User: The target is a bacterial HAMP domain-containing protein.

Target sequence: MTLQVRDIAEVATAVAKGDLTQKVSVDVKGELGDLKDILNEMVDRLNVFGAEVTRVAREVGTEGILGGQANVPNVAGIWKELTDNVNYMASNLTLQVRDIANVATAVAKGDLSQKITVNVKGELADLKENLNQMVDSLNIFADEVTRVAREVGTEGRLGGQASVPNVGG

Starting binder: MSEKEKLKERFKEILEKYLGLIVFLRRILPFASSKNRKKIEKMIKEEEEEFEKELNEFLEDFLK

Folding the sequences together gives this model.
Amino acid sequence: MTLQVRDIAEVATAVAKGDLTQKVSVDVKGELGDLKDILNEMVDRLNVFGAEVTRVAREVGTEGILGGQANVPNVAGIWKELTDNVNYMASNLTLQVRDIANVATAVAKGDLSQKITVNVKGELADLKENLNQMVDSLNIFADEVTRVAREVGTEGRLGGQASVPNVGG
Amino acid sequence: MSEKEKLKERFKEILEKYLGLIVFLRRILPFASSKNRKKIEKMIKEEEEEFEKELNEFLEDFLK
């Protein structure tokens, strides 16, 4: 009993510390066996999720491939929410780079009336403020802007996050 | 739903609530700027501490 509970807690702790290679291997029965099965299934789901997060983060953050999307099949509940949040972040970075590039192009042509108008809230506001601190990631995005413009044209967006001039007092 | 089934759902909810976010944060950490890296490391530490607390509390309840 105590050893079996300890093994379950140790695997859960190892997962939290980033080790997704461990599973509960002790032969347990009854209700502890149910916890073992739940935890081991969670490790499997975390491995799939983590691999997709790593791939999207590398594509967007290092290789400058905008528009990357995590694909975690057969997800529901919190896993779908987490996957959707990863995809939301990646998509919003792509859109904000495009808006910034459009304003920068207008300024380069001498049009100083243009301003970055993306109205960002929640996660988007945090991302906007951190973009200057993530200059390396934006440099990668700039190389891909032309390529993304071809791809993003099929992803069209309707909404108030873009186009509203935000000129304060 | 039986008391046994409620406890199993609680365990699953604890794992989902914390481990998904922790894994996400750990997988993006190598790509973050040095300032954002420190912020992410602090978030991971806080989530790990809360997870351990809720996990231990659950295991105590489960064994009653």

All structures and binding effects discussed here come from prediction, not measurement.

Is the binder mutation F11D tolerated without loss of affinity?

Model: No, predicted affinity falls sharply. F11, in the binder's first helix, rests against the target's L35, I38 and L39, whereas the variant has no reliable pose. A charged aspartate probably cannot replace a large ring on such a hydrophobic patch. The starting binder remains the template.

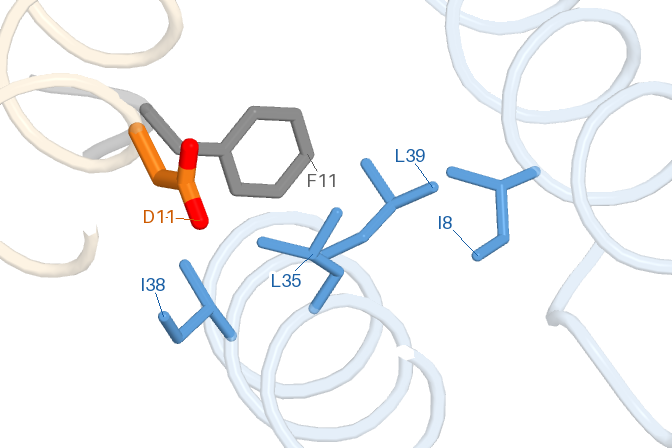
F11D overlaid on the earlier pose by target L35, I38 and L39, with the old side chain gray, the new one orange and target residues blue. The close-ups each come from a single predicted structure, whose polar contacts are dashed; a bond that most other predictions lack is treated as absent in the text.

User: Is the E16K, L19F variant a poorer binder than the template?

Model: Yes, it is predicted to be far poorer. Binder E16 touches the target's M42 and I78 and hydrogen-bonds to its W79, while binder L19 fits against target V15, A16 and L46. The variant cannot be placed confidently. Charge reversal near target R45 or crowding by the new ring could be responsible, and both are dropped.

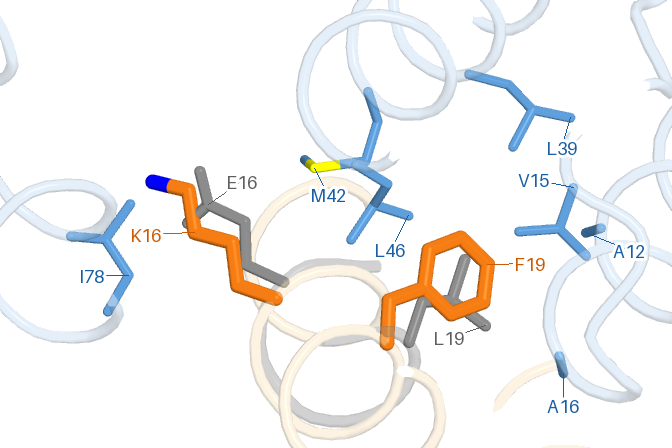
E16K and L19F with target V15, A16, M42, L46 and I78.

User: Does the E16D variant retain less affinity than the template?

Model: No, it retains about the same computed affinity. The shorter acid keeps the hydrogen bond to target W79 but stops packing against M42 and I78, suggesting that this packing is dispensable. The template keeps E16.

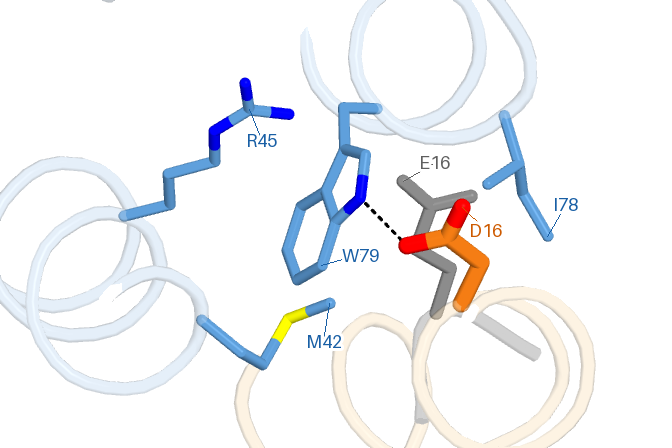
E16D with target M42, R45, I78 and W79.

User: Evaluate the effect of F31V with N36M on affinity.

Model: No discernible effect is predicted, although the pose shifts. Binder F31 lies against target A57 and R58, and valine reaches only A57. In the second helix, N36 merely grazes target Q133, and methionine finds no lasting contact. The full ring at 31 seems optional here, but neither mutation is kept.

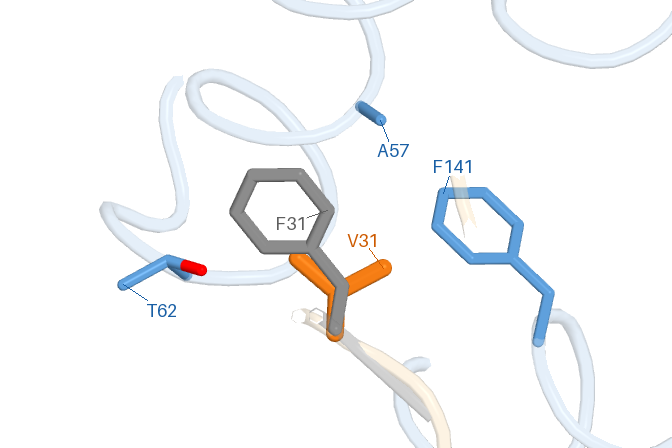
F31V with target A57, T62 and F141, the old binder overlaid on the new pose.

User: What would you expect if F24N and F31H were applied?

Model: Expect weaker binding, with no dependable pose. Binder F24 covers the target's hydrophobic F49, V53 and V86, which a small polar asparagine would probably leave poorly buried. F31H also puts a more polar ring by target A57 and R58, so the blame cannot be assigned. The template stands.

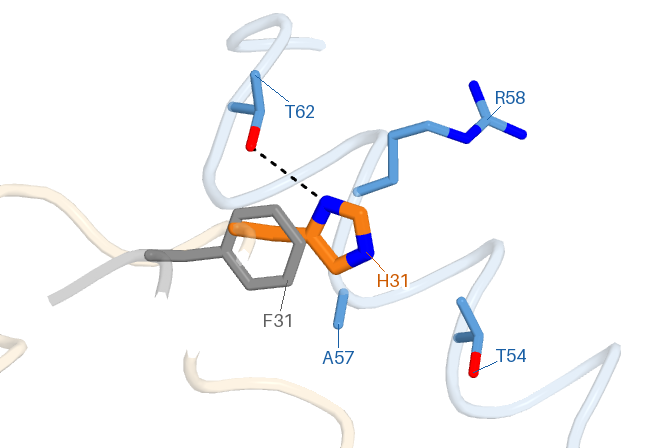
F31H with target T54, A57, R58 and T62.

User: If we introduced F24Y, should we expect the binder to improve?

Model: Yes, improvement is expected. Tyrosine keeps the contacts with target F49, V53 and V86 and adds L82. No hydrogen bond appears for its hydroxyl, so the gain plausibly reflects fuller coverage of the patch. It comes even though binder E16 loses touch with target I78, and binder R26 loses a hydrogen bond to the target's K17 backbone. This variant becomes the template.

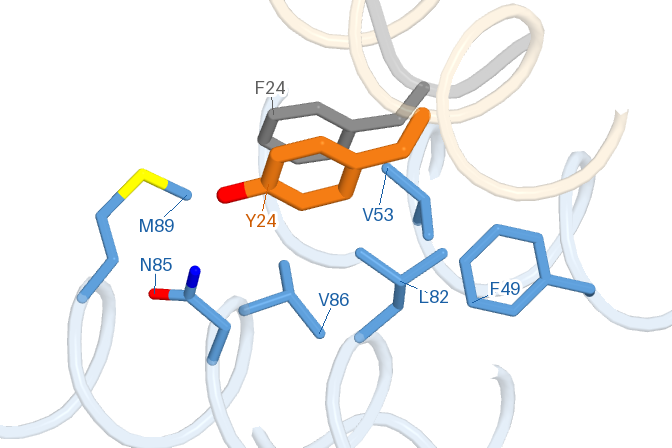
F24Y with target F49, V53, L82 and V86.

User: Are E16W and F31H together tolerated without loss of affinity?

Model: No, predicted affinity is lost. In the current template, E16 touches target M42 and forms a salt bridge with R45. Tryptophan packs against M42 and W79 but gives up that charge pair. Binder H31 keeps target A57 and R58 and adds a hydrogen bond to T62. Losing the acid may be the cost, though F31H has now featured in two weaker variants. Neither is adopted.

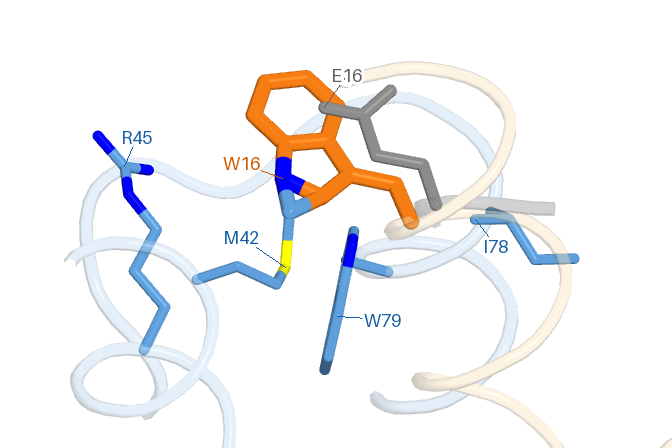
E16W with target M42, R45, I78 and W79.

User: Is the I22V variant a poorer binder than the template?

Model: No, it is modelled as an equivalent binder. Isoleucine and valine both touch only target A16, so the extra carbon apparently adds little. I22 stays.

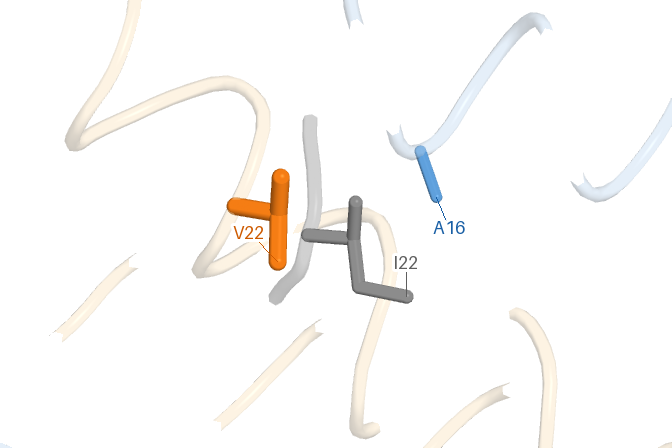
I22V with target A16.

User: Does the R27F variant retain less affinity than the template?

Model: Yes, it is predicted to retain less. Binder R27 lies along target G50 and V53, hydrogen-bonding to the G50 backbone and to T54. Phenylalanine trades those bonds for packing on V53 and M89. Meanwhile, binder V23 loses target L20, binder Y24 loses V53, and the E16 salt bridge disappears. The rigid ring may be disturbing its neighbours, and it is not kept.

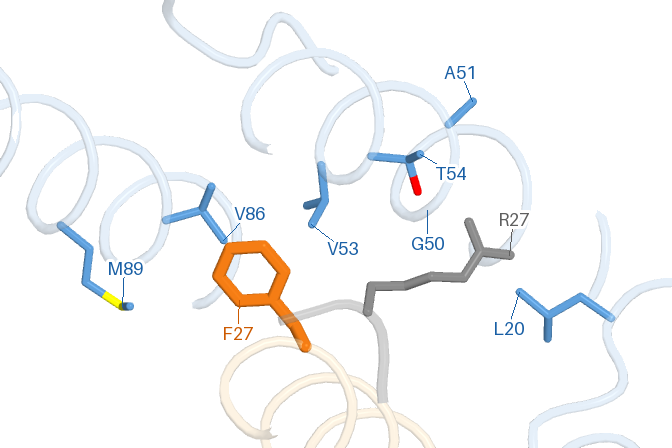
R27F with target G50, V53, T54 and M89.

User: Evaluate the effect of F31M with F51T on affinity.

Model: Predicted affinity decreases steeply, and no convincing pose remains. F51, on the binder's second helix, covers target A12 and A16, small residues that leave room for a ring. Threonine would fill much less of that space. Since valine was accommodated at binder position 31, F51T is the likelier culprit, though it is not tested alone. Both are discarded.

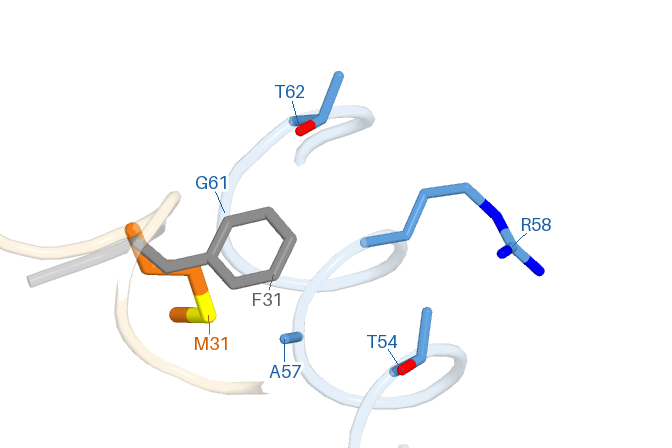
F31M with target T54, A57, R58 and T62.

User: What would you expect if I22S were applied?

Model: Expect roughly unchanged binding. Serine replaces packing on target A16 with a hydrogen bond to its backbone, and binder R26 regains its bond to the target's K17 backbone. These polar contacts may offset the lost packing. The template is unchanged.

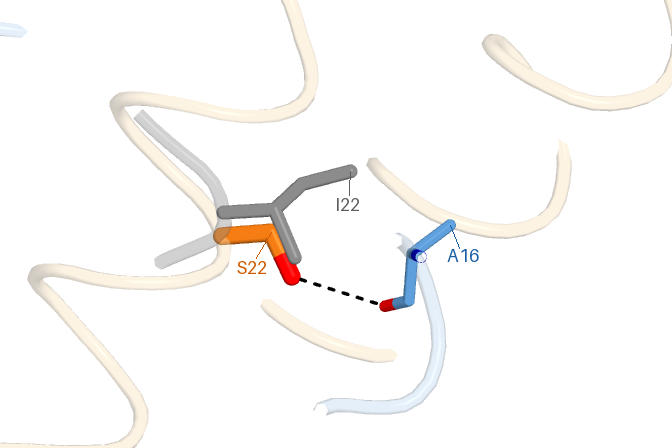
I22S with target A16.

User: If we introduced L7H and R27A, should we expect the binder to improve?

Model: Yes, the predictions show an improvement. Binder L7 has no consistent target contact, whereas histidine hydrogen-bonds to target E31. Alanine at 27 gives up the arginine's hydrogen bonds but sits against target V53 and T54, and binder F31 now reaches T54 too. A small side chain may let the helix settle closer, though the new histidine bond could equally explain the gain. Both enter the template.

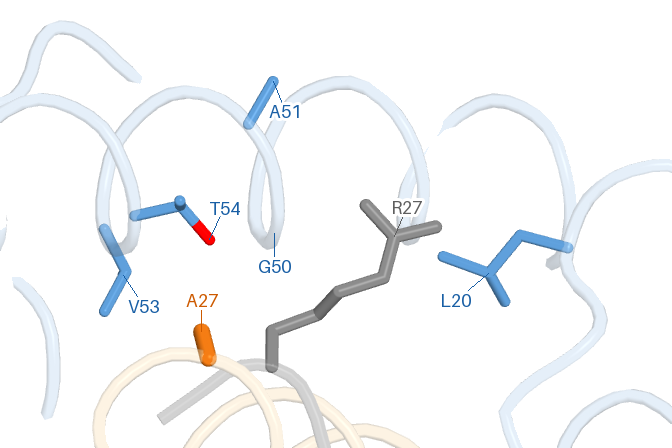
R27A with target G50, V53 and T54.

User: Are L15R and L59E together tolerated without loss of affinity?

Model: No, the computed loss is large, and the binder has no credible placement. Its L15 packs against target L39 and M42, and its L59 against target V5 and A9. Each mutation puts a charge on a hydrophobic surface, so either could be damaging. Both leucines stay.

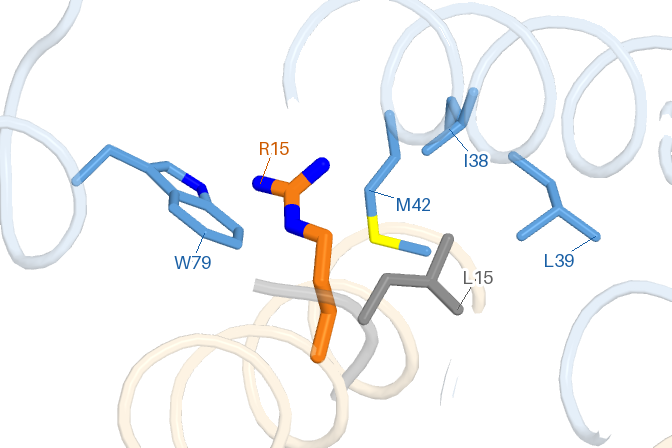
L15R with target I38, L39, M42 and W79.

User: Is the L19Q, E48K variant a poorer binder than the template?

Model: Yes, much poorer by prediction, with the pose left uncertain. Glutamine brings a polar amide to where binder L19 meets target V15, A16 and L46. Binder E48 only brushes target A16 and K17, but lysine there would face a like charge. Losing the leucine probably matters more, though the two effects are not separated. Neither carries forward.

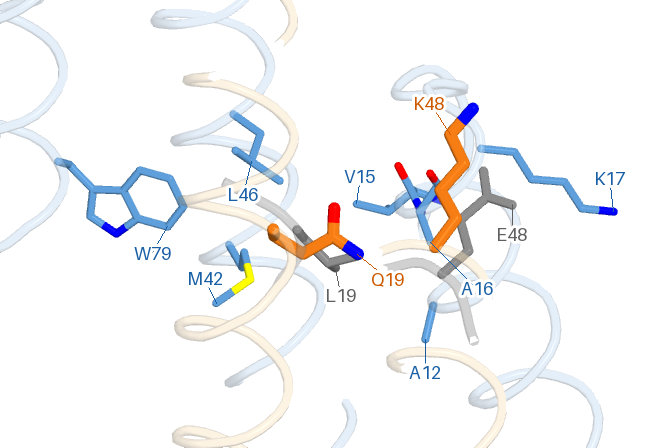
L19Q and E48K with target V15, A16, K17 and L46.

User: Does the F51Y variant retain less affinity than the template?

Model: No, predicted affinity is about the same. Tyrosine still covers target A12 and A16 and adds a hydrogen bond to the A12 backbone. The ring seems to be what counts, with the new bond perhaps only repaying the cost of taking the hydroxyl out of water. F51 is retained.

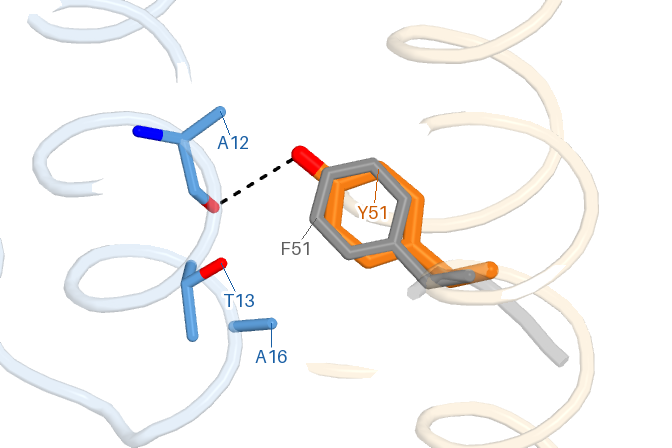
F51Y with target A12, T13 and A16.

User: Evaluate the effect of K4R with G20P on affinity.

Model: Predicted affinity increases. Binder K4 simply touches target E31, while arginine also contacts G30, hydrogen-bonds to its backbone and forms a salt bridge with D34. Binder G20 hardly reaches the target, but proline packs against its L46, I78 and W79. Proline usually strains a helix, yet here it appears to fill a hydrophobic gap. Either mutation may supply the gain, and both join the template.

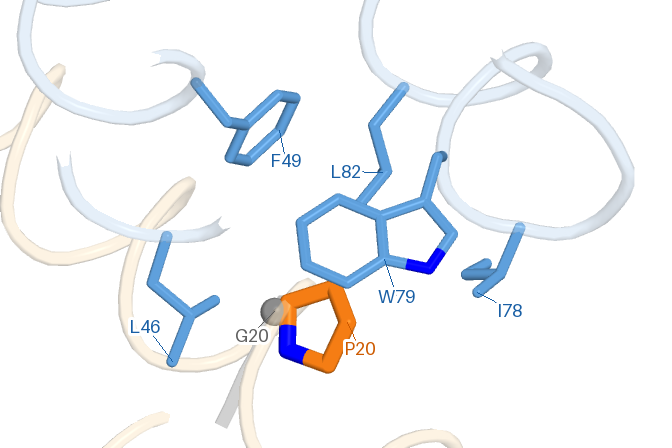
G20P with target L46, F49, I78, W79 and L82.

User: What would you expect if S34E were applied?

Model: Expect essentially unchanged binding. Neither serine nor glutamate at this second-helix position makes a persistent target contact, which probably explains the indifference. S34 stays.

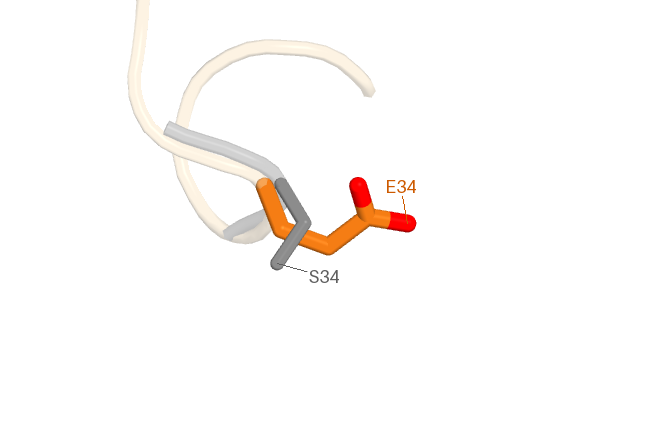
S34E, with the old binder overlaid on the new pose and no target residue near enough to draw.

User: Which design is best overall?

Model: The one carrying K4R, L7H, G20P, F24Y and R27A. It is predicted to bind far better than the starting binder, with a confidently modelled interface.

Final binder: MSEREKHKERFKEILEKYLPLIVYLRAILPFASSKNRKKIEKMIKEEEEEFEKELNEFLEDFLK

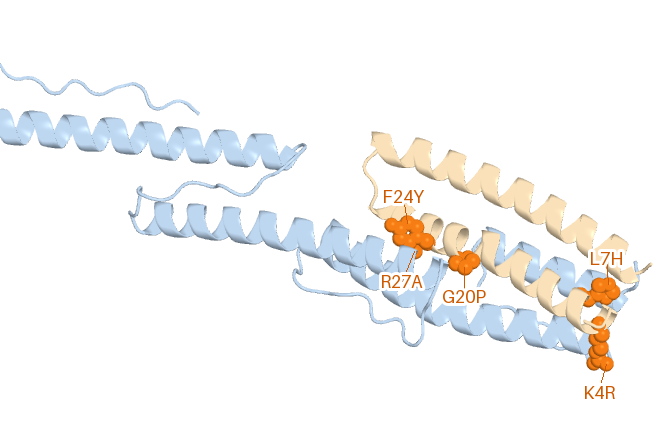
The final complex, with the target pale blue, the binder pale orange and side chains that differ from the start as orange spheres.

User: What does this target want from a binder?

Model: The predictions favor a long hydrophobic face. On the binder's first helix, F11 and L15 cover the target's L35, I38, L39 and M42, L19 meets V15, A16 and L46, and an aromatic at 24, preferably tyrosine, covers F49, V53 and L82. The second helix contributes a ring at 51 over target A12 and A16, and L59 against V5 and A9.

Around this core, the best design places R4 and H7 by the target's acidic E31 and D34, an acid at 16 near target R45, proline at 20 against target W79, and alanine at 27. Apart from the acid, these arrived in pairs, so their individual worth is uncertain. Binder positions 22 and 34 look permissive.

The predictions disfavor charged or small polar side chains on the hydrophobic face, most clearly at binder position 11, since the other cases involve double mutations. They also argue against phenylalanine at 27 and, less firmly, against removing the acid at 16.